# Nanobody variants against an Actinophytocola Asp23/Gls24 family protein

Target, an Asp23/Gls24 family protein from Actinophytocola: MTAATDLVHDLLAALAGVPGLRPATPVATGRAPWGWNRDAMAIDLNPAVSRGADAGHTVVVRVVATQLPLPPLVRRAEQALSAVLATSELPVTRLRLEVTDLDGAAFA

Starting nanobody, numbered sequentially along the chain: EVQLVESGGGVVQPGGSLRLSCAASGFTFSRTLMYWYRQAAGIERELIASITSGGRANYVDSVKGRFTISRDNSENTMYLQMNSLRAEDTGLYYCASGNMELDLRSGSSRDYWGQGTLVTVSS

In silico complex, binder last:
């Protein structure tokens, strides 16, 4: 198992512990490989393109919110995800959390 | 550097209309979920409308049918058209981006909010 694969798994597990958010899984446009976790598509590990202090990866986590209000929900997600990143062997310097949609349940 | 700048607020009579603008820079606006929040005196900020990158809008019940959120991705600008304004719509209106970034080296986090634009509905 690679450090990147382990990190994605750990980030998904941490996200599952945050009520009110789910991974922003893309609509299937083709057959997924056997055993592949489609929720991993909500997470990008982007190598640094800048120099100097930004030499590590940027991790992008995309979510759909099922609860309001967003600010405390986003804060809980940030805390859970950053705890995983603090122990990652992959060098990560930035976490970007993107709320891409609000589920109808958020408006109930 | 991410910047969000609201404009278009002012004083208007009940039943009147205003159009707010949010000029965005420093990120890929066309791929980002955008929001309008408002804050009345003594109340926490509350979401009132959101718009996805593809233009799908959602509203809280108190503004549905009166407010219209829209975006112009070629101008990196989001709008809020406010019609049939009521006294309870008075407040500070903020635009926000659906992005949050945490710099893990410094521990600094950034939520992307504008300064706000004031809307006063009074007779």
């Amino acid at each position: 198992m690679t450090a990147a694969t382990d990190l994605v798994h750990d980030l998904l597990a941490a996200l599952a512990g945050v009520p009110g958010l789910r991974p922003a899984t893309p609509v299937a446009t083709g057959r997924a490989p056997w055993g592949w976790n489609r929720d991993a598509m909500a997470i990008d590990l982007n190598p640094a393109v800048s120099r100097g202090a930004d030499a590590g990866h940027t991790v992008v986590v995309r979510v759909v919110a099922t609860q309001l209000p967003l600010p405390p929900l986003v804060r809980r997600a940030e805390q859970a995800l950053s705890a995983v990143l603090a122990t990652s062997e992959l060098p990560v310097t930035r976490l970007r959390l993107e709320v891409t949609d609000l589920d109808g349940a958020a408006f109930a | 550097e991410v910047q969000l700048v609201e404009s278009g607020g002012g004083v208007v009579q009940p039943g009147g209309s205003l159009r707010l603008s949010c000029a965005a820079s420093g990120f890929t606006f066309s791929r980002t979920l955008m929001y309008w929040y408002r804050q009345a005196a003594g109340i926490e900020r509350e979401l009132i409308a959101s718009i996805t990158s593809g233009g799908r809008a959602n509203y809280v019940d108190s503004v549905k049918g009166r407010f219209t959120i829209s975006r112009d991705n070629s101008e990196n600008t989001m709008y809020l058209q406010m019609n049939s304004l009521r006294a309870e719509d008075t407040g500070l209106y903020y635009c926000a981006s659906g992005n949050m970034e945490l710099d893990l080296r410094s521990g600094s986090s950034r939520d992307y909010w504008g300064q706000g634009t004031l809307v006063t509905v009074s007779s």

All structures and binding effects described here came from computation rather than measurement.

1. The first mutant combined Asn99Asp and Met100Ser in the binder's CDR3. Asn99 had only grazed target Leu97 and Glu98, while Met100 had rested against target Val74, Glu78 and Leu97, with a backbone hydrogen bond to the last. Predicted binding was stronger, and this became the running best. Asp99 formed a salt bridge with target Arg96, though near the like-charged Glu98. Ser100 kept the backbone bond and hydrogen-bonded to target Glu78, as did binder Ser109, and binder Asp111 paired with target Arg75. Polar residues probably suited this charged surface, but neither change could be credited alone.

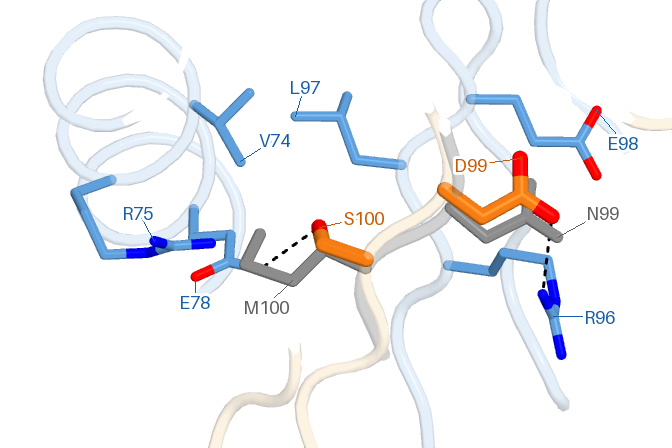
Asn99Asp and Met100Ser, with old side chains in gray, new ones in orange and target residues, including Glu78, Arg96 and Glu98, in blue. Only one of the repeated predictions is pictured each time, with dashes for its possible hydrogen bonds; the text goes by what most predictions agree on, which may be fewer bonds.

2. Thr52Leu in CDR2 was paired with Leu102Ala in CDR3. Thr52 had touched target Asp101, and binder Leu102 had lain against target Glu78 and Leu95, bonding to the Leu95 backbone. The mutant scored far below the running best and was dropped. No reliable binding arrangement emerged. Alanine may have covered too little of the surface between the target's helix and strand, or leucine may have suited the acidic Asp101 poorly.

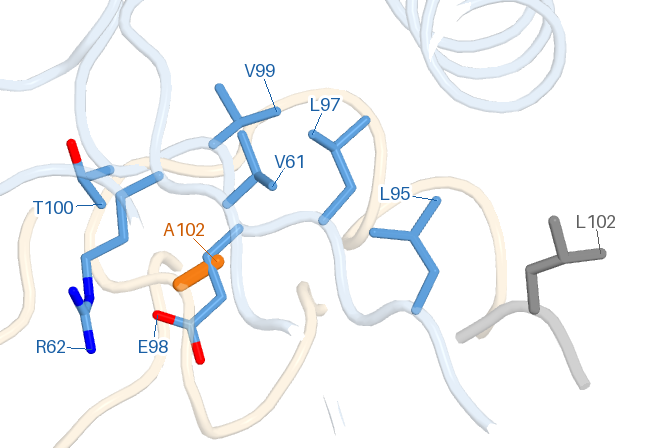
Leu102Ala laid onto the earlier design's pose, with target Leu95, Leu97 and Val99.

3. Leu33Lys in CDR1 came with Leu102Val. Leu33 had spanned target Val99, Thr100 and Asp101, and binder Leu102 had contacted target Glu78 and Leu95. The pair was computed to be highly unfavorable and was set aside. The binder could not be placed with confidence. Burying a lysine charge and shortening the CDR3 side chain were both plausible costs.

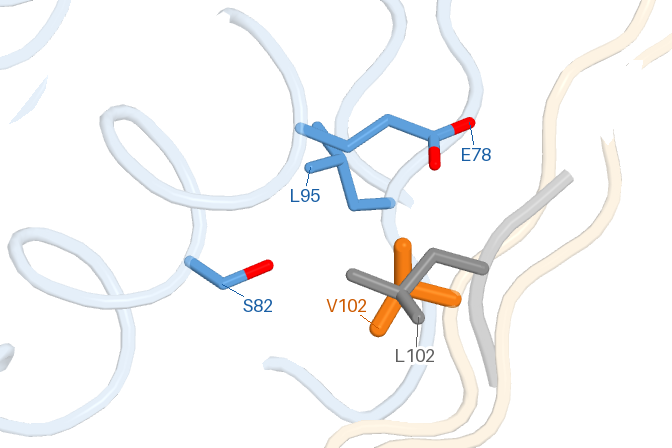
Leu102Val with target Glu78, Ser82 and Leu95.

4. This mutant carried Ser50Thr in CDR2 and Leu104Ile in CDR3. Ser50 had brushed target Leu102 and Phe107; Leu104 had nestled among target Ser82, Leu85, Val92, Thr93 and Arg94. Predicted binding was about the same, so the running best stayed. Thr50 made fuller contact with both neighbors. Ile104 kept a backbone bond to target Thr93 but no longer reached Ser82, and binder Arg105 lost its contacts with target Ala53 and Thr93. Small gains and losses may have canceled.

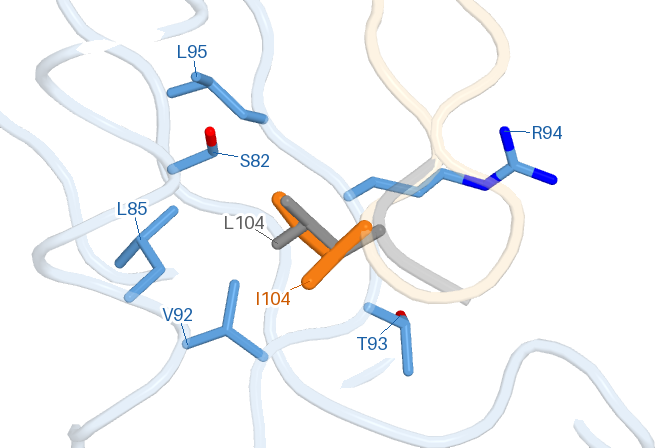
Leu104Ile with target Ser82, Leu85, Val92 and Thr93.

5. Thr52His was tried with Glu101Lys in CDR3. Thr52 had sat against target Asp101, and binder Glu101 had formed salt bridges with target Arg94 and Arg96. The mutant was expected to be a much weaker binder and was not kept. Its placement was uncertain. Repulsion between lysine and the arginines was a likely cause, though the bulkier histidine could have contributed.

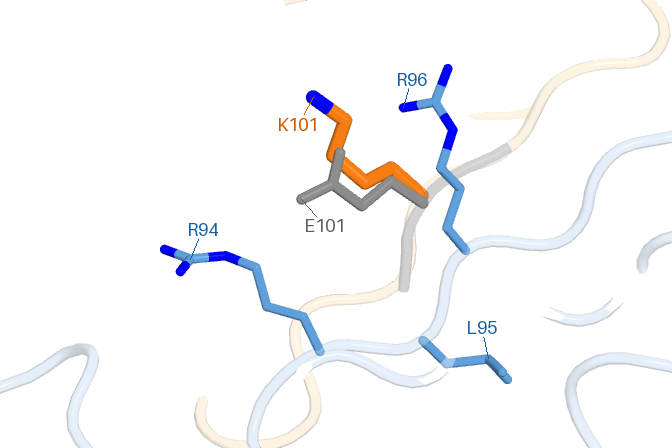
Glu101Lys with target Arg94, Leu95 and Arg96.

6. Ser50Tyr and Thr52Asn both altered CDR2, where Ser50 had scarcely reached target Leu102 and Phe107 and Thr52 had touched target Asp101. This mutant scored above the running best and replaced it. Tyr50 lay against both hydrophobic residues, Asn52 added a hydrogen bond to target Asp101, and binder Glu101 settled against target Arg96. The ring's extra coverage, the amide's ability to donate to a carboxylate, or both could have helped.

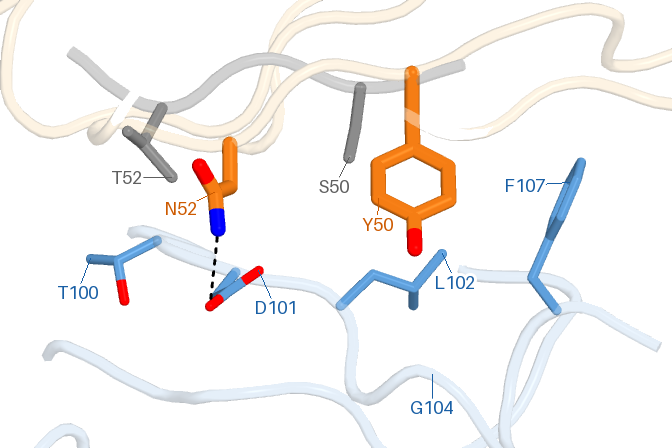
Ser50Tyr and Thr52Asn with target Asp101, Leu102 and Phe107.

7. Ser100Thr was made alone. Binder Ser100 had hydrogen-bonded to target Glu78 and to the backbone of target Leu97. Predicted binding was weaker, and serine stayed. Thr100 kept both bonds and added contact with target Val74, while binder Glu101 lost its close fit against target Arg96. The added methyl group may have nudged the loop, but the contacts did not clearly explain the result.

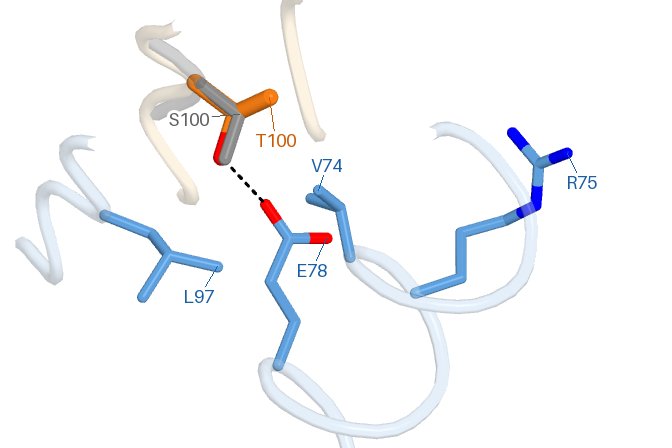
Ser100Thr with target Val74, Glu78 and Leu97.

8. Tyr35Ile in CDR1 was combined with Tyr59Arg in CDR2. Tyr35 had leaned on target Leu70, and Tyr59 had only skimmed target Phe107. Together the changes were computed to be strongly unfavorable, and both were discarded. With no dependable model of the complex, the cause stayed unclear. Isoleucine's branching near the backbone or the new charge at position 59 might have been responsible.

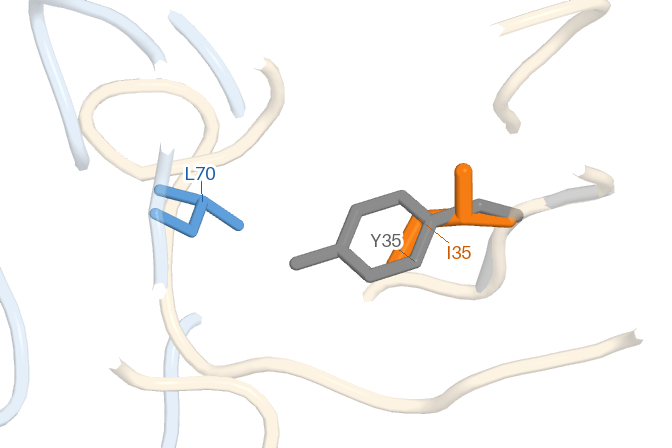
Tyr35Ile laid onto the earlier design's pose, with target Leu70.

9. Tyr50Ser came with Asp99Glu. Tyr50 had covered target Leu102 and Phe107, and binder Asp99 had paired with target Arg96. The mutant scored about level with the running best, which was retained. Ser50 touched only target Leu102, and Glu99 kept the salt bridge. Binder Leu47 and Asn58 gained contacts with target Leu102, whereas binder Glu101 lost its hold on target Arg96. Neighboring residues seemed able to compensate for the missing ring.

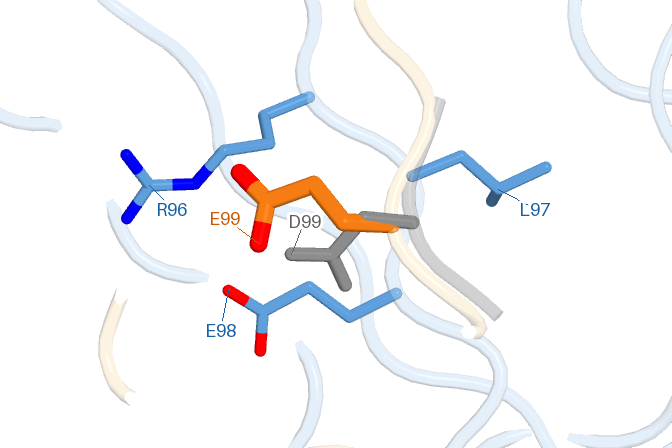
Asp99Glu with target Arg96, Leu97 and Glu98.

10. Asn52Arg and Glu101Lys were made together. Asn52 had hydrogen-bonded to target Asp101, and binder Glu101 had bridged target Arg94 and Arg96. Predicted binding was far weaker, and neither change was kept. No convincing complex was found. As in mutant 5, lysine facing the arginines was the suspected problem, but again it came with a larger residue at position 52.

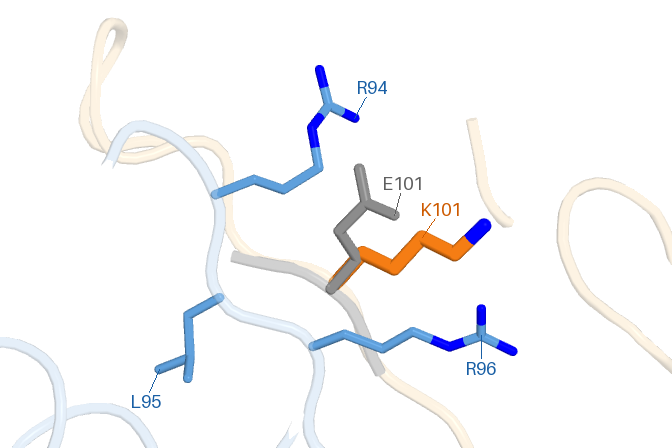
Glu101Lys beside target Arg94, Leu95 and Arg96.

11. Gly98Leu and Arg105Leu both lay in CDR3. Gly98 had made a backbone hydrogen bond with target Val99; Arg105 had bonded to the backbone of target Ala53 and touched Thr93. The mutant scored far below the running best and was dropped. Leu98 reached target Leu70 but lost the backbone bond, and Leu105 kept only the Thr93 contact. Binder Leu33 also lost its backbone bond to target Val99, although binder Asp99 gained a bond to that residue. Disturbed pairing along the target strand was the likely cost.

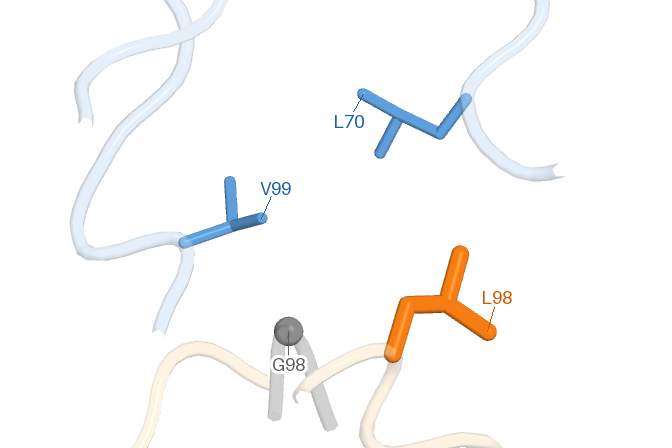
Gly98Leu with target Leu70 and Val99.

12. Arg31Ser and Leu33Tyr altered CDR1. Arg31 had sat near the like-charged target Arg62, and Leu33 had lain along target Val99 through Leu102, with a backbone bond to Val99. This was expected to be a far weaker binder, so the running best stood. The mutant had no well-defined position on the target. Removing a repulsion seemed unlikely to hurt, which cast suspicion on tyrosine's bulk without isolating it.

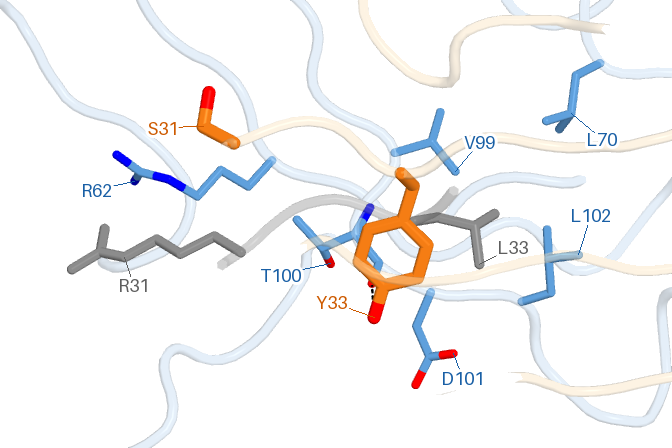
Arg31Ser and Leu33Tyr with target Arg62, Val99, Thr100 and Asp101.

13. Tyr35Leu was made alone, at the CDR1 position that had touched target Leu70. The change was computed to be favorable and was carried forward. Leu35 touched the same residue, so the contacts did not explain the gain. A smaller nonpolar side chain may have fitted more easily. If so, the result for mutant 8 reflected either isoleucine's different shape or the accompanying Tyr59Arg.

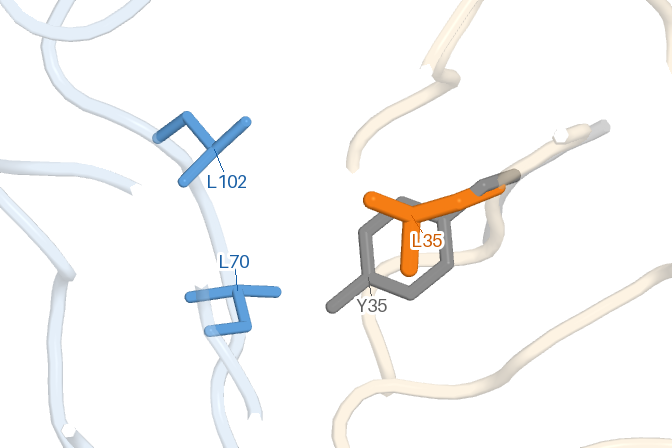
Tyr35Leu with target Leu70 and Leu102.

14. Tyr50Ser was now paired with Leu102Phe. Tyr50 had contacted target Leu102 and Phe107, while the binder's own Leu102 had rested on target Glu78 and Leu95. Predicted binding was stronger, making this the running best. Phe102 kept those contacts and the backbone bond, and also reached target Ser82. Ser50 still touched target Leu102, whose backbone gained a bond from binder Asn58. Binder Ser109 settled against target Arg75, and binder Leu33 lost its backbone bond. The phenyl ring plausibly filled the space between helix and strand better, though it was not tested alone.

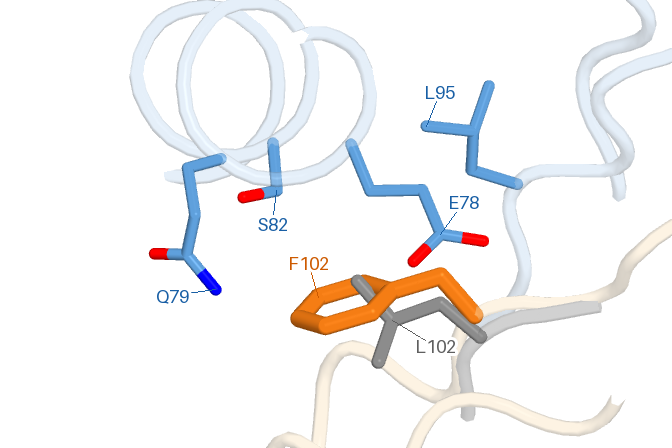
Leu102Phe with target Glu78, Gln79, Ser82 and Leu95.

15. Leu33Arg was combined with Asp99Ile. Leu33 had covered target Val99 through Leu102, and binder Asp99 had touched target Glu98 and formed a salt bridge with Arg96. The mutant scored far below the running best and was set aside. Arg33 gained a salt bridge to target Asp101 and a bond to the Thr100 backbone, but left Val99 and Leu102. Ile99 touched target Arg96 without pairing its charge, and binder Ser50, Asn58 and Val60 lost contacts. The new polar bonds apparently could not repay the lost packing and charge pair.

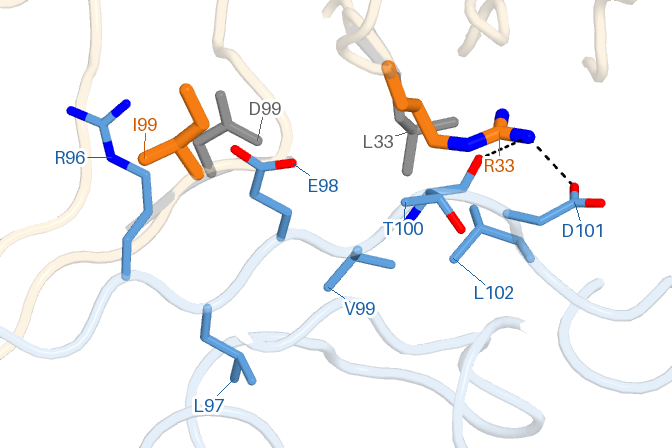
Leu33Arg and Asp99Ile with target Arg96, Val99, Asp101 and Leu102.

16. Asp99Asn and Glu101Leu replaced binder residues that had each formed a salt bridge with target Arg96. Predicted binding was essentially unchanged, and the running best was kept. Asn99 lay against target Glu98, and Leu101 against target Arg94 and Arg96. Relief of repulsion with Glu98, plus leucine's contact with the arginines' aliphatic stems, may have offset the lost bridges, which evidently were not indispensable.

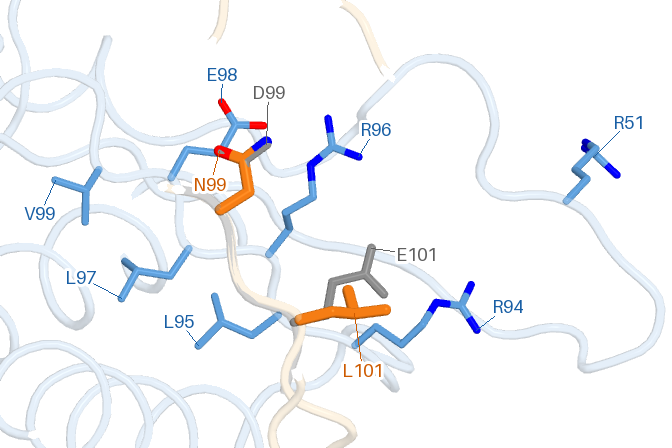
Asp99Asn and Glu101Leu with target Arg94, Arg96 and Glu98.

17. Ser100Thr was tried with Arg105Asn. Binder Ser100 had hydrogen-bonded to target Glu78, and Arg105 had rested on target Thr93. The pair was computed to be roughly neutral and was not adopted. Thr100 kept its backbone bond and touched target Val74 but lost the Glu78 bond, while Asn105 hardly met the target. Binder Phe102 and Ser109 also lost contacts. Nothing in these contacts explained why threonine was tolerated here but not in mutant 7.

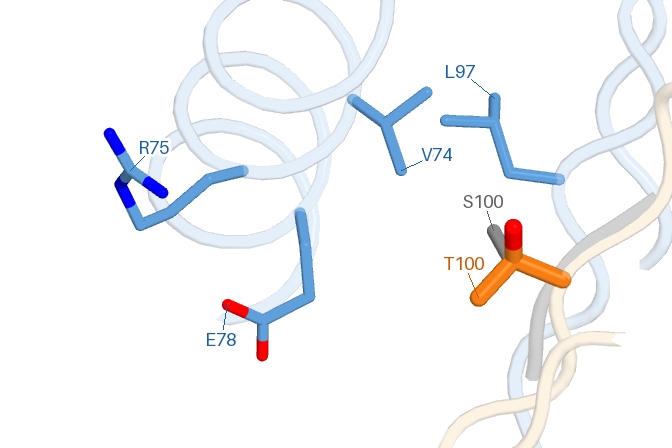
Ser100Thr beside target Val74, Arg75, Glu78 and Leu97.

18. Gly98Leu was made alone, where the binder's glycine had bonded backbone to backbone with target Val99. The mutant was expected to be a much weaker binder, and glycine stayed. As in mutant 11, Leu98 met target Leu70 and lost the backbone bond, while binder Asp99 bonded to target Val99. This change was thus sufficient for a large penalty, probably because its side chain prevented close approach of the backbones.

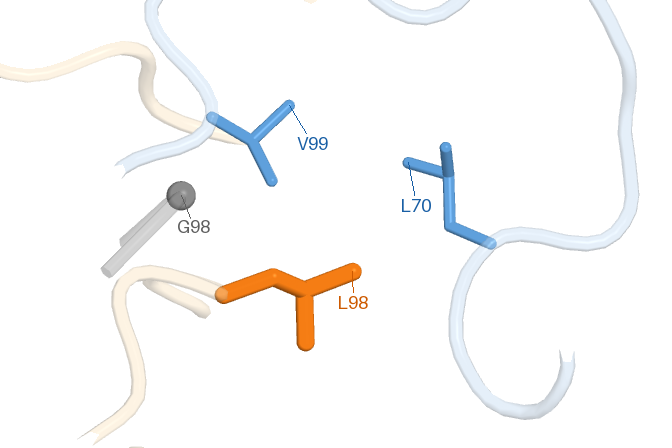
Gly98Leu beside target Leu70 and Val99.

19. Ser50Trp came with Asp99Asn. Ser50 had touched target Leu102, and binder Asp99 had paired with target Arg96. Predicted binding was weaker, leaving the running best in place. Trp50 reached target Phe107 as well as Leu102, but Asn99 made only glancing contacts. Target Asp101 lost its hydrogen bond with binder Asn52 and its salt bridge with binder Arg56, despite new backbone contacts nearby. Since Asn99 had been tolerated in mutant 16, the large indole may have displaced its CDR2 neighbors.

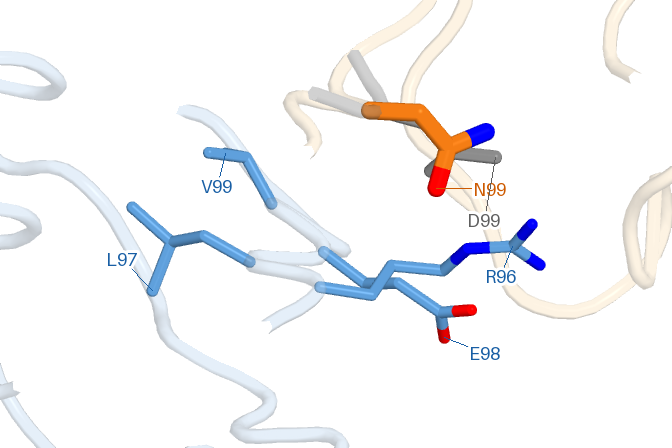
Asp99Asn with target Arg96, Leu97, Glu98 and Val99.

The overall best was mutant 14, which differed from the start by Tyr35Leu, Thr52Asn, Asn99Asp, Met100Ser and Leu102Phe. It was expected to be a far stronger binder than the starting nanobody, and its interface was predicted with confidence.

Final sequence: EVQLVESGGGVVQPGGSLRLSCAASGFTFSRTLMLWYRQAAGIERELIASINSGGRANYVDSVKGRFTISRDNSENTMYLQMNSLRAEDTGLYYCASGDSEFDLRSGSSRDYWGQGTLVTVSS

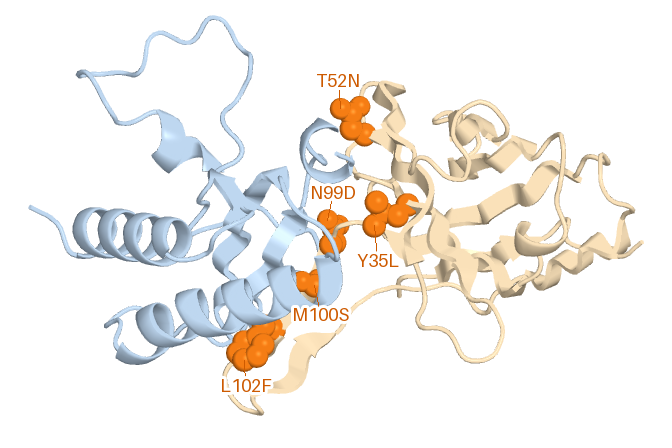
The whole final complex, with the target in pale blue, the binder in pale orange and side chains that differ from the start as orange spheres.

The predictions favored a CDR3 running along the target strand, with binder positions 98, 100, 102 and 104 making backbone bonds to target Val99, Leu97, Leu95 and Thr93. The preferred combination had glycine at 98, a small polar serine at 100 facing target Glu78, phenylalanine at 102, and leucine or isoleucine at 104. Binder Ser109 and Asp111 added polar contacts to the target helix at Arg75 and Glu78. Acidic residues at binder 99 and 101 suited target Arg96, although an asparagine and leucine pair did about as well.

Outside CDR3, the predictions favored leucine at binder 33 and 35, with Asn52 and Arg56 engaging target Asp101 and framework Leu47 and Val60 covering target Phe107. Binder position 50 accepted serine, threonine or tyrosine. The clearest thing to avoid was leucine in place of binder Gly98. Other warnings for the binder came only from paired changes: lysine at 101, alanine or valine at 102, a positive or aromatic residue at 33, isoleucine at 35, tryptophan at 50, and leucine, histidine or arginine at 52.